User: The target is microsomal glutathione S-transferase 1.

Target sequence: MADLTELMKNEVFMAFASYATIVLSKMMFMSTATAFYRLTRKVFANPEDCSSFGKGENAKKYLRTDERVERVRRAHLNDLENIVPFLGIGLLYSLSGPDLSTAILHFRLFVGARIYHTIAYLTPLPQPNRGLAFFLGYGVTLSMAYRLLKSRLYL

Starting binder: GKKPTVIMHGIIQLFFLWPILEGKDGAKIIEAAISKALAAKSVDEVAEIIKDGAEEIAADSSEMSDSEKKSATKAAKESVDAQVEEVKKQ

Folding the sequences together gives this model.
Amino acid sequence: MADLTELMKNEVFMAFASYATIVLSKMMFMSTATAFYRLTRKVFANPEDCSSFGKGENAKKYLRTDERVERVRRAHLNDLENIVPFLGIGLLYSLSGPDLSTAILHFRLFVGARIYHTIAYLTPLPQPNRGLAFFLGYGVTLSMAYRLLKSRLYL
Amino acid sequence: GKKPTVIMHGIIQLFFLWPILEGKDGAKIIEAAISKALAAKSVDEVAEIIKDGAEEIAADSSEMSDSEKKSATKAAKESVDAQVEEVKKQ
């Protein structure tokens, strides 16, 4: 088992931990934004949420969809699809002994791309803003996977 | 906007050019290009910064011929110029 004290001395791992914390916190914000829009726009997915705003059949009018809420939810799902692989591949890459400046560039580009992706999605910005942000983050994650497999293969 | 689009596209060009040319200091070159591009005042200035970055990555490569370096950087530079022309139509 790896010594946790020794792991905390690994600069690349600590850099990864910092950037992972930033991007996970950003993803948690998507939940906050969804809740904010649901409450202020009175748009709920579950019947039990509607009862505070009406009685019986009248409460059911709040059981509905809203374009802004659904947009935030789509952006949040895209975060899950891209951030989960980054966490797994990024962690393994950080422990594989890469050059610090190379690793930090990868982490910074991923985090920056995901933040901009959210801005492009929620504003919304015209294309190709969202597409380029997605491709940059996705490509950076694949780059770490490639470098990891190149250096640590049991293939 | 126009500037972030050209910057992201340019970063993509440099990031993929780096492993092809096997530059030793590619990460540092790309970081410097990003810093300059963020401070730039126009998309034309960004494009020149990215193209200079491509040349720096090529100059940092010791394993490829001058012909191979020129071919690889040419594609990246043309792509950057095409992206600038595209955003100016917006």

Expert: Every structure and change in binding described here is predicted, not measured.

User: Should editing the binder with I11F and E31Q make it bind worse than the starting template?

Expert: Yes, far worse in the prediction. In the template, I11 rests against target L109 and L136, while E31 meets target L105 and forms a salt bridge with R108. The variant has no reliable placement. Neutral glutamine cannot keep that bridge and phenylalanine may crowd its site, but their effects cannot be separated.

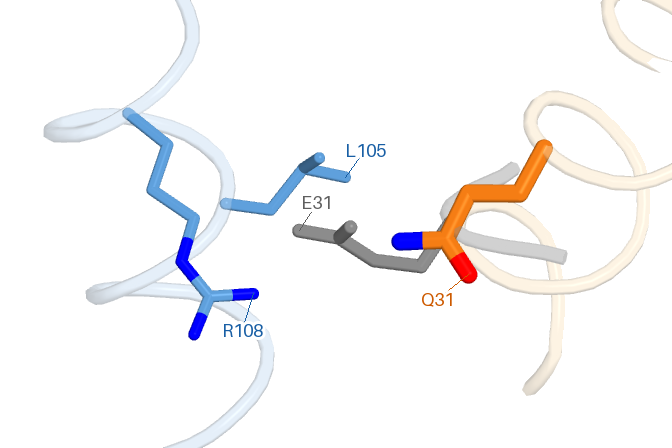
E31Q near target L105 and R108, with the old side chain gray, the new one orange and target residues blue. Here and below, any dashes link polar atoms that lie close in one sampled model; the discussion ignores those that don't recur across predictions.

User: True or false: I12M, W18H, I30T and Q83M would boost affinity.

Expert: False; predicted affinity goes down. I12 touches target L132, F135 and L136, whereas methionine keeps only L136. H18 gives up tryptophan's contacts with target T102 and L105 and merely grazes R147. T30 still meets L105, and M83 loses a faint touch on target P128. Reduced hydrophobic contact may be the cost.

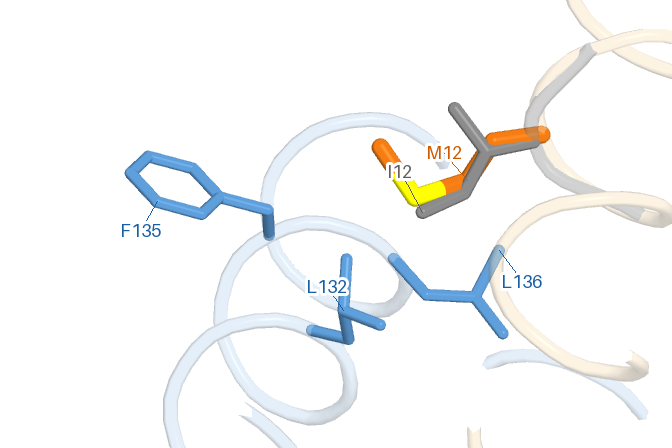
I12M beside target L132, F135 and L136.

User: Do I30L, E31P and Q90N make this a weaker binder?

Expert: Yes, it is predicted to be weaker. Positions 30 and 31 still touch target L105, but the R108 salt bridge disappears, and binder F15 and A27 lose L105. Proline may also distort the second helix. N90 drops a marginal contact with target Q127.

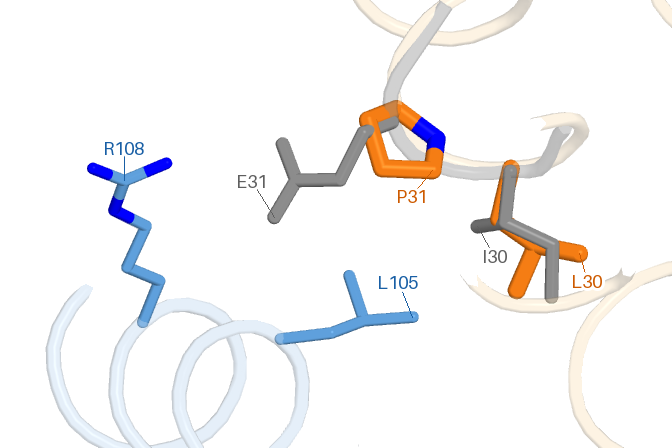
E31P and I30L near target L105 and R108.

User: Statement: M8V, I12S, F15T and E31G would impair recognition. True?

Expert: True, predicted recognition is badly impaired. Template M8 reaches target Y116, N129, L132 and A133, and F15 sits among L105, H106, L109, V140 and S143. No credible complex emerges for the variant, plausibly because every edit shrinks an interface side chain.

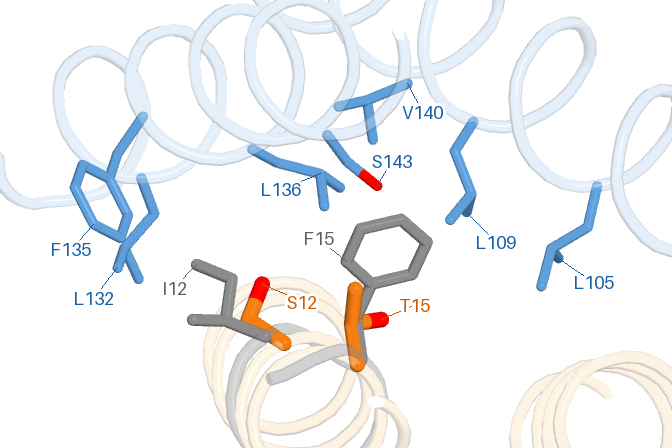
F15T and I12S laid onto the template's pose, near target L109, F135, L136 and V140.

User: Do H9Y, I12V and F15V strengthen or weaken the complex?

Expert: They weaken it in the model. Y9 firms up a faint contact with target L132, which V12 loses while keeping F135 and L136. V15 reaches only target L136 and V140, and binder I11 loses L109. Valine probably underfills the space F15 occupies, though it is not tested alone.

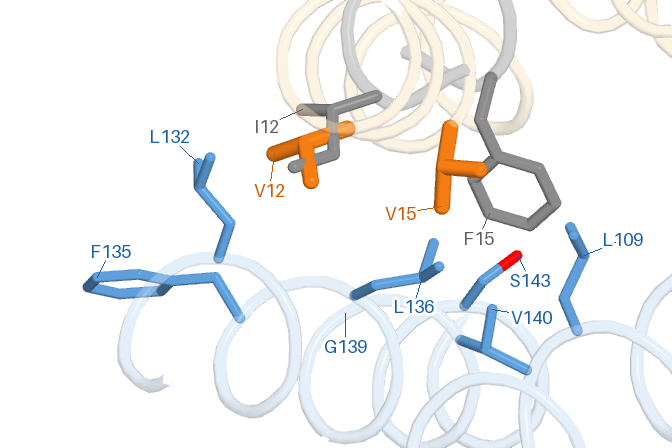
F15V and I12V near target L109, F135, L136 and V140.

User: Does the binder bind better with P4H, M8I, F15Y and E31L?

Expert: No, predicted binding is far worse. H4 keeps target Y116, I8 loses N129, and L31 keeps L105 without the R108 bridge. Y15 retains phenylalanine's neighbors and adds hydrogen bonds to target H106 and S143. The contacts do not fully explain so large a drop, but new hydrogen bonds evidently guarantee nothing.

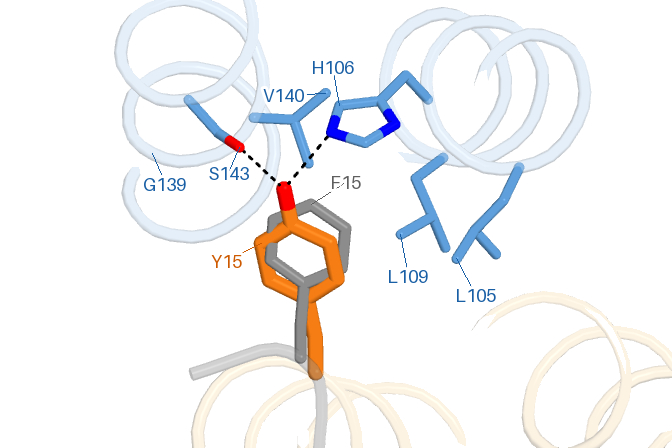
F15Y among target L105, H106, L109, V140 and S143.

User: Should I11L, I12T, F15N and E31Y bind worse than the template?

Expert: Yes, far worse by prediction, with no dependable binding position. Polar side chains replace I12 and F15, which face largely greasy target surface around L136 and V140, and tyrosine removes the charge that pairs with R108. These are likely costs; the part played by I11L is unclear.

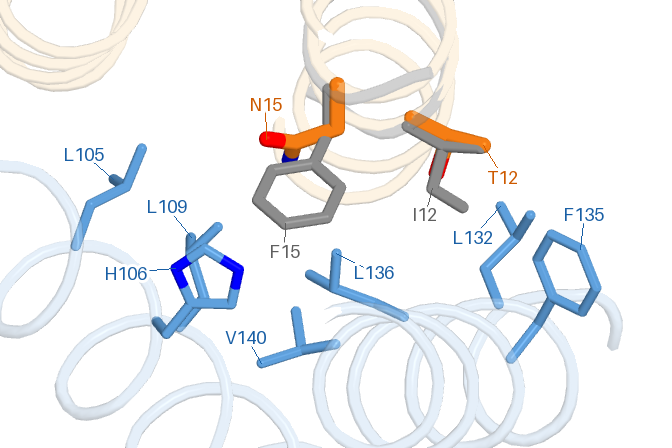
F15N and I12T laid onto the template's pose, near target L109, F135, L136 and V140.

User: True or false: T5S, I12Y and Q90L would raise affinity.

Expert: False; computed affinity falls sharply. Template T5 touches target P128 and hydrogen-bonds to N129, while Q90 only brushes Q127. The variant's placement is uncertain. Serine keeps a hydroxyl, so a likelier suspect is tyrosine's bulk against target L132, F135 and L136.

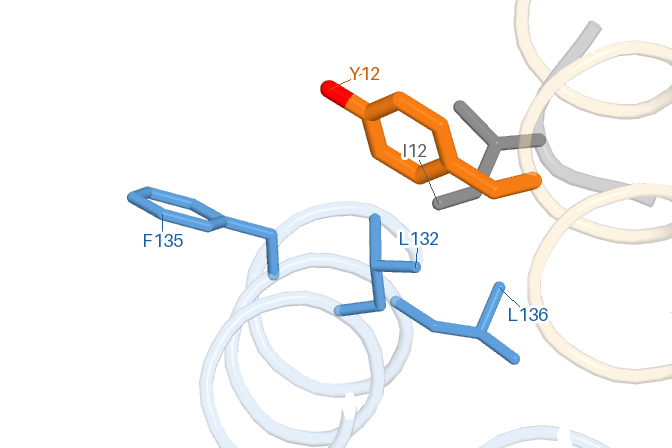
I12Y beside target L132, F135 and L136.

User: Do F16I and K28N make it a weaker binder?

Expert: No, predicted binding is about unchanged, and the template stays. I16 loses phenylalanine's contacts with target F135 and G139, while position 28 still skims S101. Binder T5 gains target L132, and W18, A27 and E31 lose L105. This suggests F16 is dispensable.

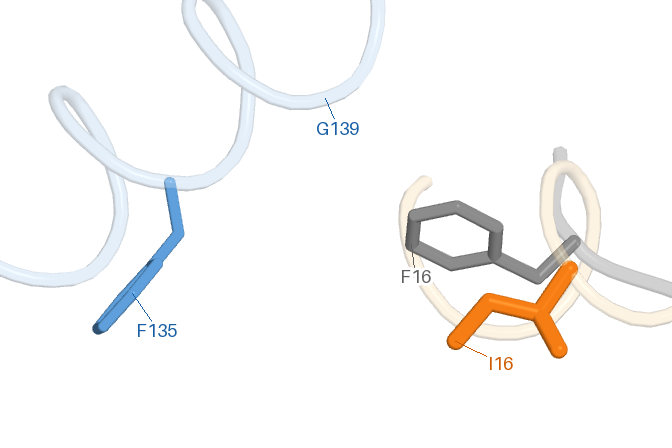
F16I near target F135 and G139.

User: Statement: A27L and E31D would impair recognition. True?

Expert: True, modelled recognition suffers greatly, and no convincing arrangement appears. The small A27 nestles against target S101, T102 and L105, where leucine may not fit. Aspartate keeps E31's charge but may be too short to reach target R108.

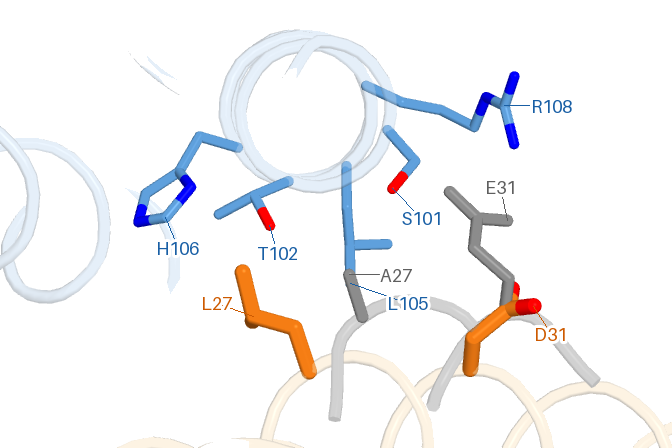
A27L and E31D near target S101, T102, L105 and R108.

User: Do M8W, I11F and W18Y strengthen or weaken the complex?

Expert: They are predicted to weaken it greatly. Template M8 lies by target Y116 and L132, I11 by L109 and L136, and W18 by T102 and L105. The new contacts cannot be trusted. Rigid rings at 8 and 11 may hold the first helix off the target.

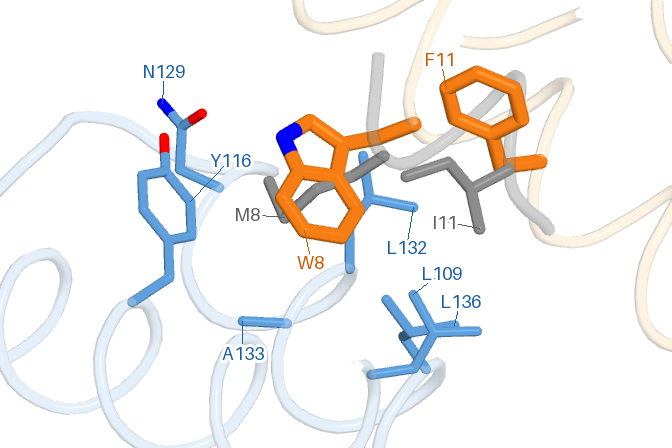
M8W and I11F near target L109, Y116, L132 and L136.

User: Does it bind better with W18F, P19N and A75S?

Expert: Yes, predicted binding is better, and this becomes the template. F18 keeps target T102 and L105. P19 has no lasting contact, but N19 hydrogen-bonds to target S143 and R147. Binder E22 gains a salt bridge with target K150, while F16 loses F135. Position 75 stays off the interface. The new polar links plausibly help, though no edit is isolated.

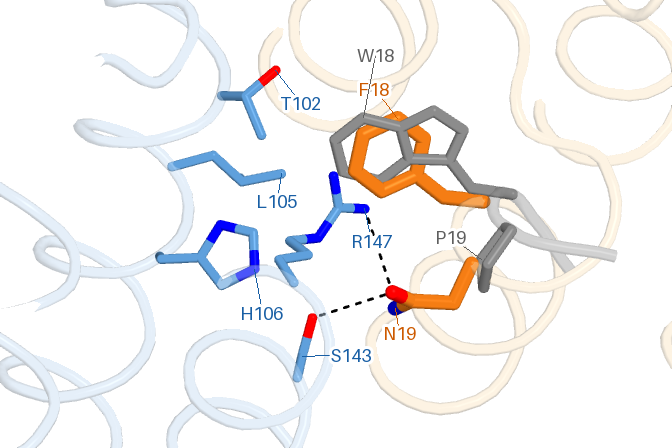
W18F and P19N near target T102, L105, S143 and R147.

User: Should T5F and F15W bind worse than this template?

Expert: Yes, the prediction is far worse, with no trustworthy fit. Phenylalanine lacks threonine's hydroxyl for hydrogen bonding to target N129, and tryptophan may overfill F15's site among target H106, L109 and V140.

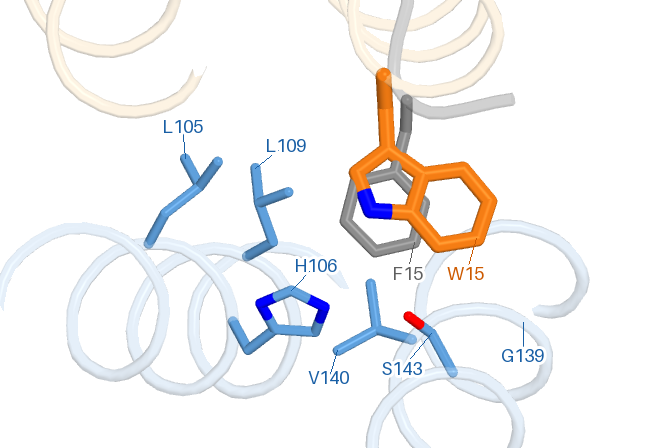
F15W among target L105, H106, L109, V140 and S143.

User: True or false: G1L, T5L, A27L and I34M would boost affinity.

Expert: False; expected affinity drops steeply, and the binder's position is unresolved. In the template, G1 and I34 only graze target N129 and L109, respectively. The likelier costs are losing T5's hydrogen bond and, again, crowding target S101 and L105 with leucine at 27.

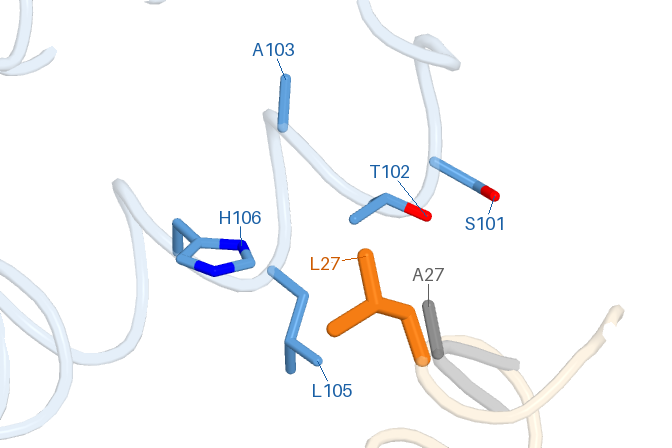
A27L laid onto the template's pose, near target S101, T102 and L105.

User: Do I57L and K74E make it a weaker binder?

Expert: No, a stronger one by prediction, so both edits join the template. These positions, in the third and fourth helices, make no persistent target contact before or after. The interface does not explain the gain; an effect on the binder's own fold is possible.

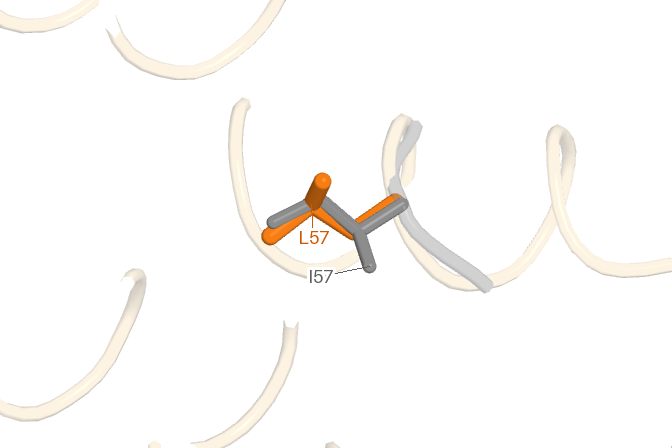
I57L, with no target residue close enough to draw.

User: Statement: P4L, F18H and Q83F would impair recognition. True?

Expert: Not true; predicted recognition stays about steady, and the template is kept. L4 holds target Y116. F18 lies against target T102, L105 and R147, whereas histidine only brushes T102 and R147. F83 turns a faint touch on target P128 into a firm one, and binder T5 adds packing with N129. Gains and losses may cancel.

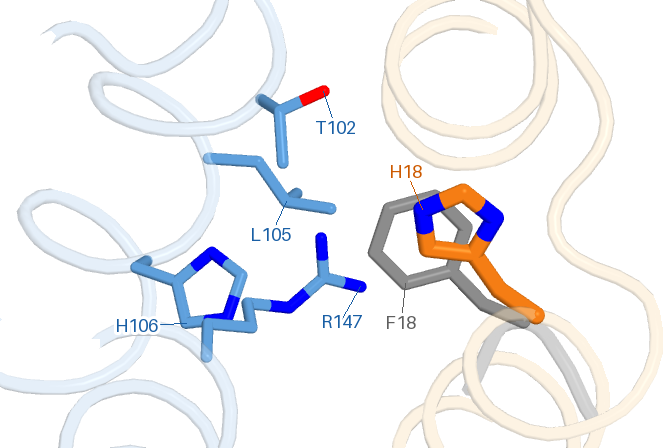
F18H near target T102, L105 and R147.

User: Do I12V, I20Y, S35A and E55D strengthen or weaken the complex?

Expert: They strengthen it in the model and are carried forward. Template I12 touches target L132 and L136; V12 touches F135 and L136. Binder T5 adds packing with N129. The other edited positions remain out of contact, so the cause is unclear. Valine is evidently tolerated at 12, which points toward F15V or H9Y for the earlier decline.

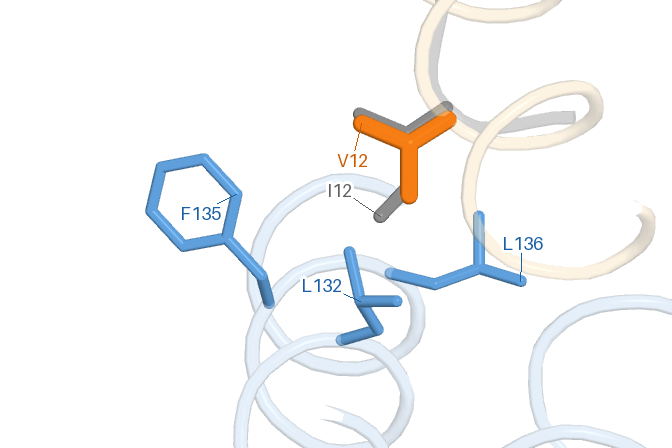
I12V beside target L132, F135 and L136.

User: Which design is best overall?

Expert: That variant, carrying I12V, W18F, P19N, I20Y, S35A, E55D, I57L, K74E and A75S. It is predicted to bind far better than the start, with a confidently modelled interface.

Final binder: GKKPTVIMHGIVQLFFLFNYLEGKDGAKIIEAAIAKALAAKSVDEVAEIIKDGADELAADSSEMSDSEKKSATESAKESVDAQVEEVKKQ

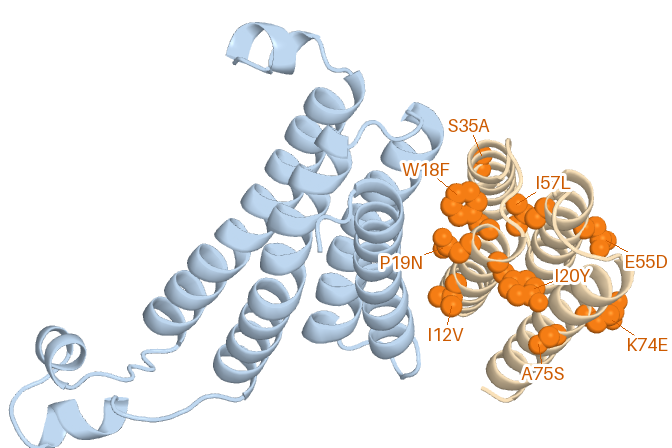
The final complex, with the target pale blue, the binder pale orange and side chains that differ from the start as orange spheres.

User: What does this target want from a binder?

Expert: The predictions favor a hydrophobic stripe on the binder's first helix: flexible M8 by target Y116 and L132, I11 by L109 and L136, a compact valine or isoleucine at 12, phenylalanine at 15 by L109 and V140, and an aromatic at 18 by T102 and L105. Polar partners flank it, with T5 bonding to target N129 and N19 to S143 and R147. On the second helix, they favor small A27 and hydrophobic I30 against target L105, and glutamate at 31 for R108.

They argue against rings at 8, 11 or 12, bulk at 5 or 27, and replacing F15 or E31. Since edits always come in groups, these preferences are inferences about predicted binding.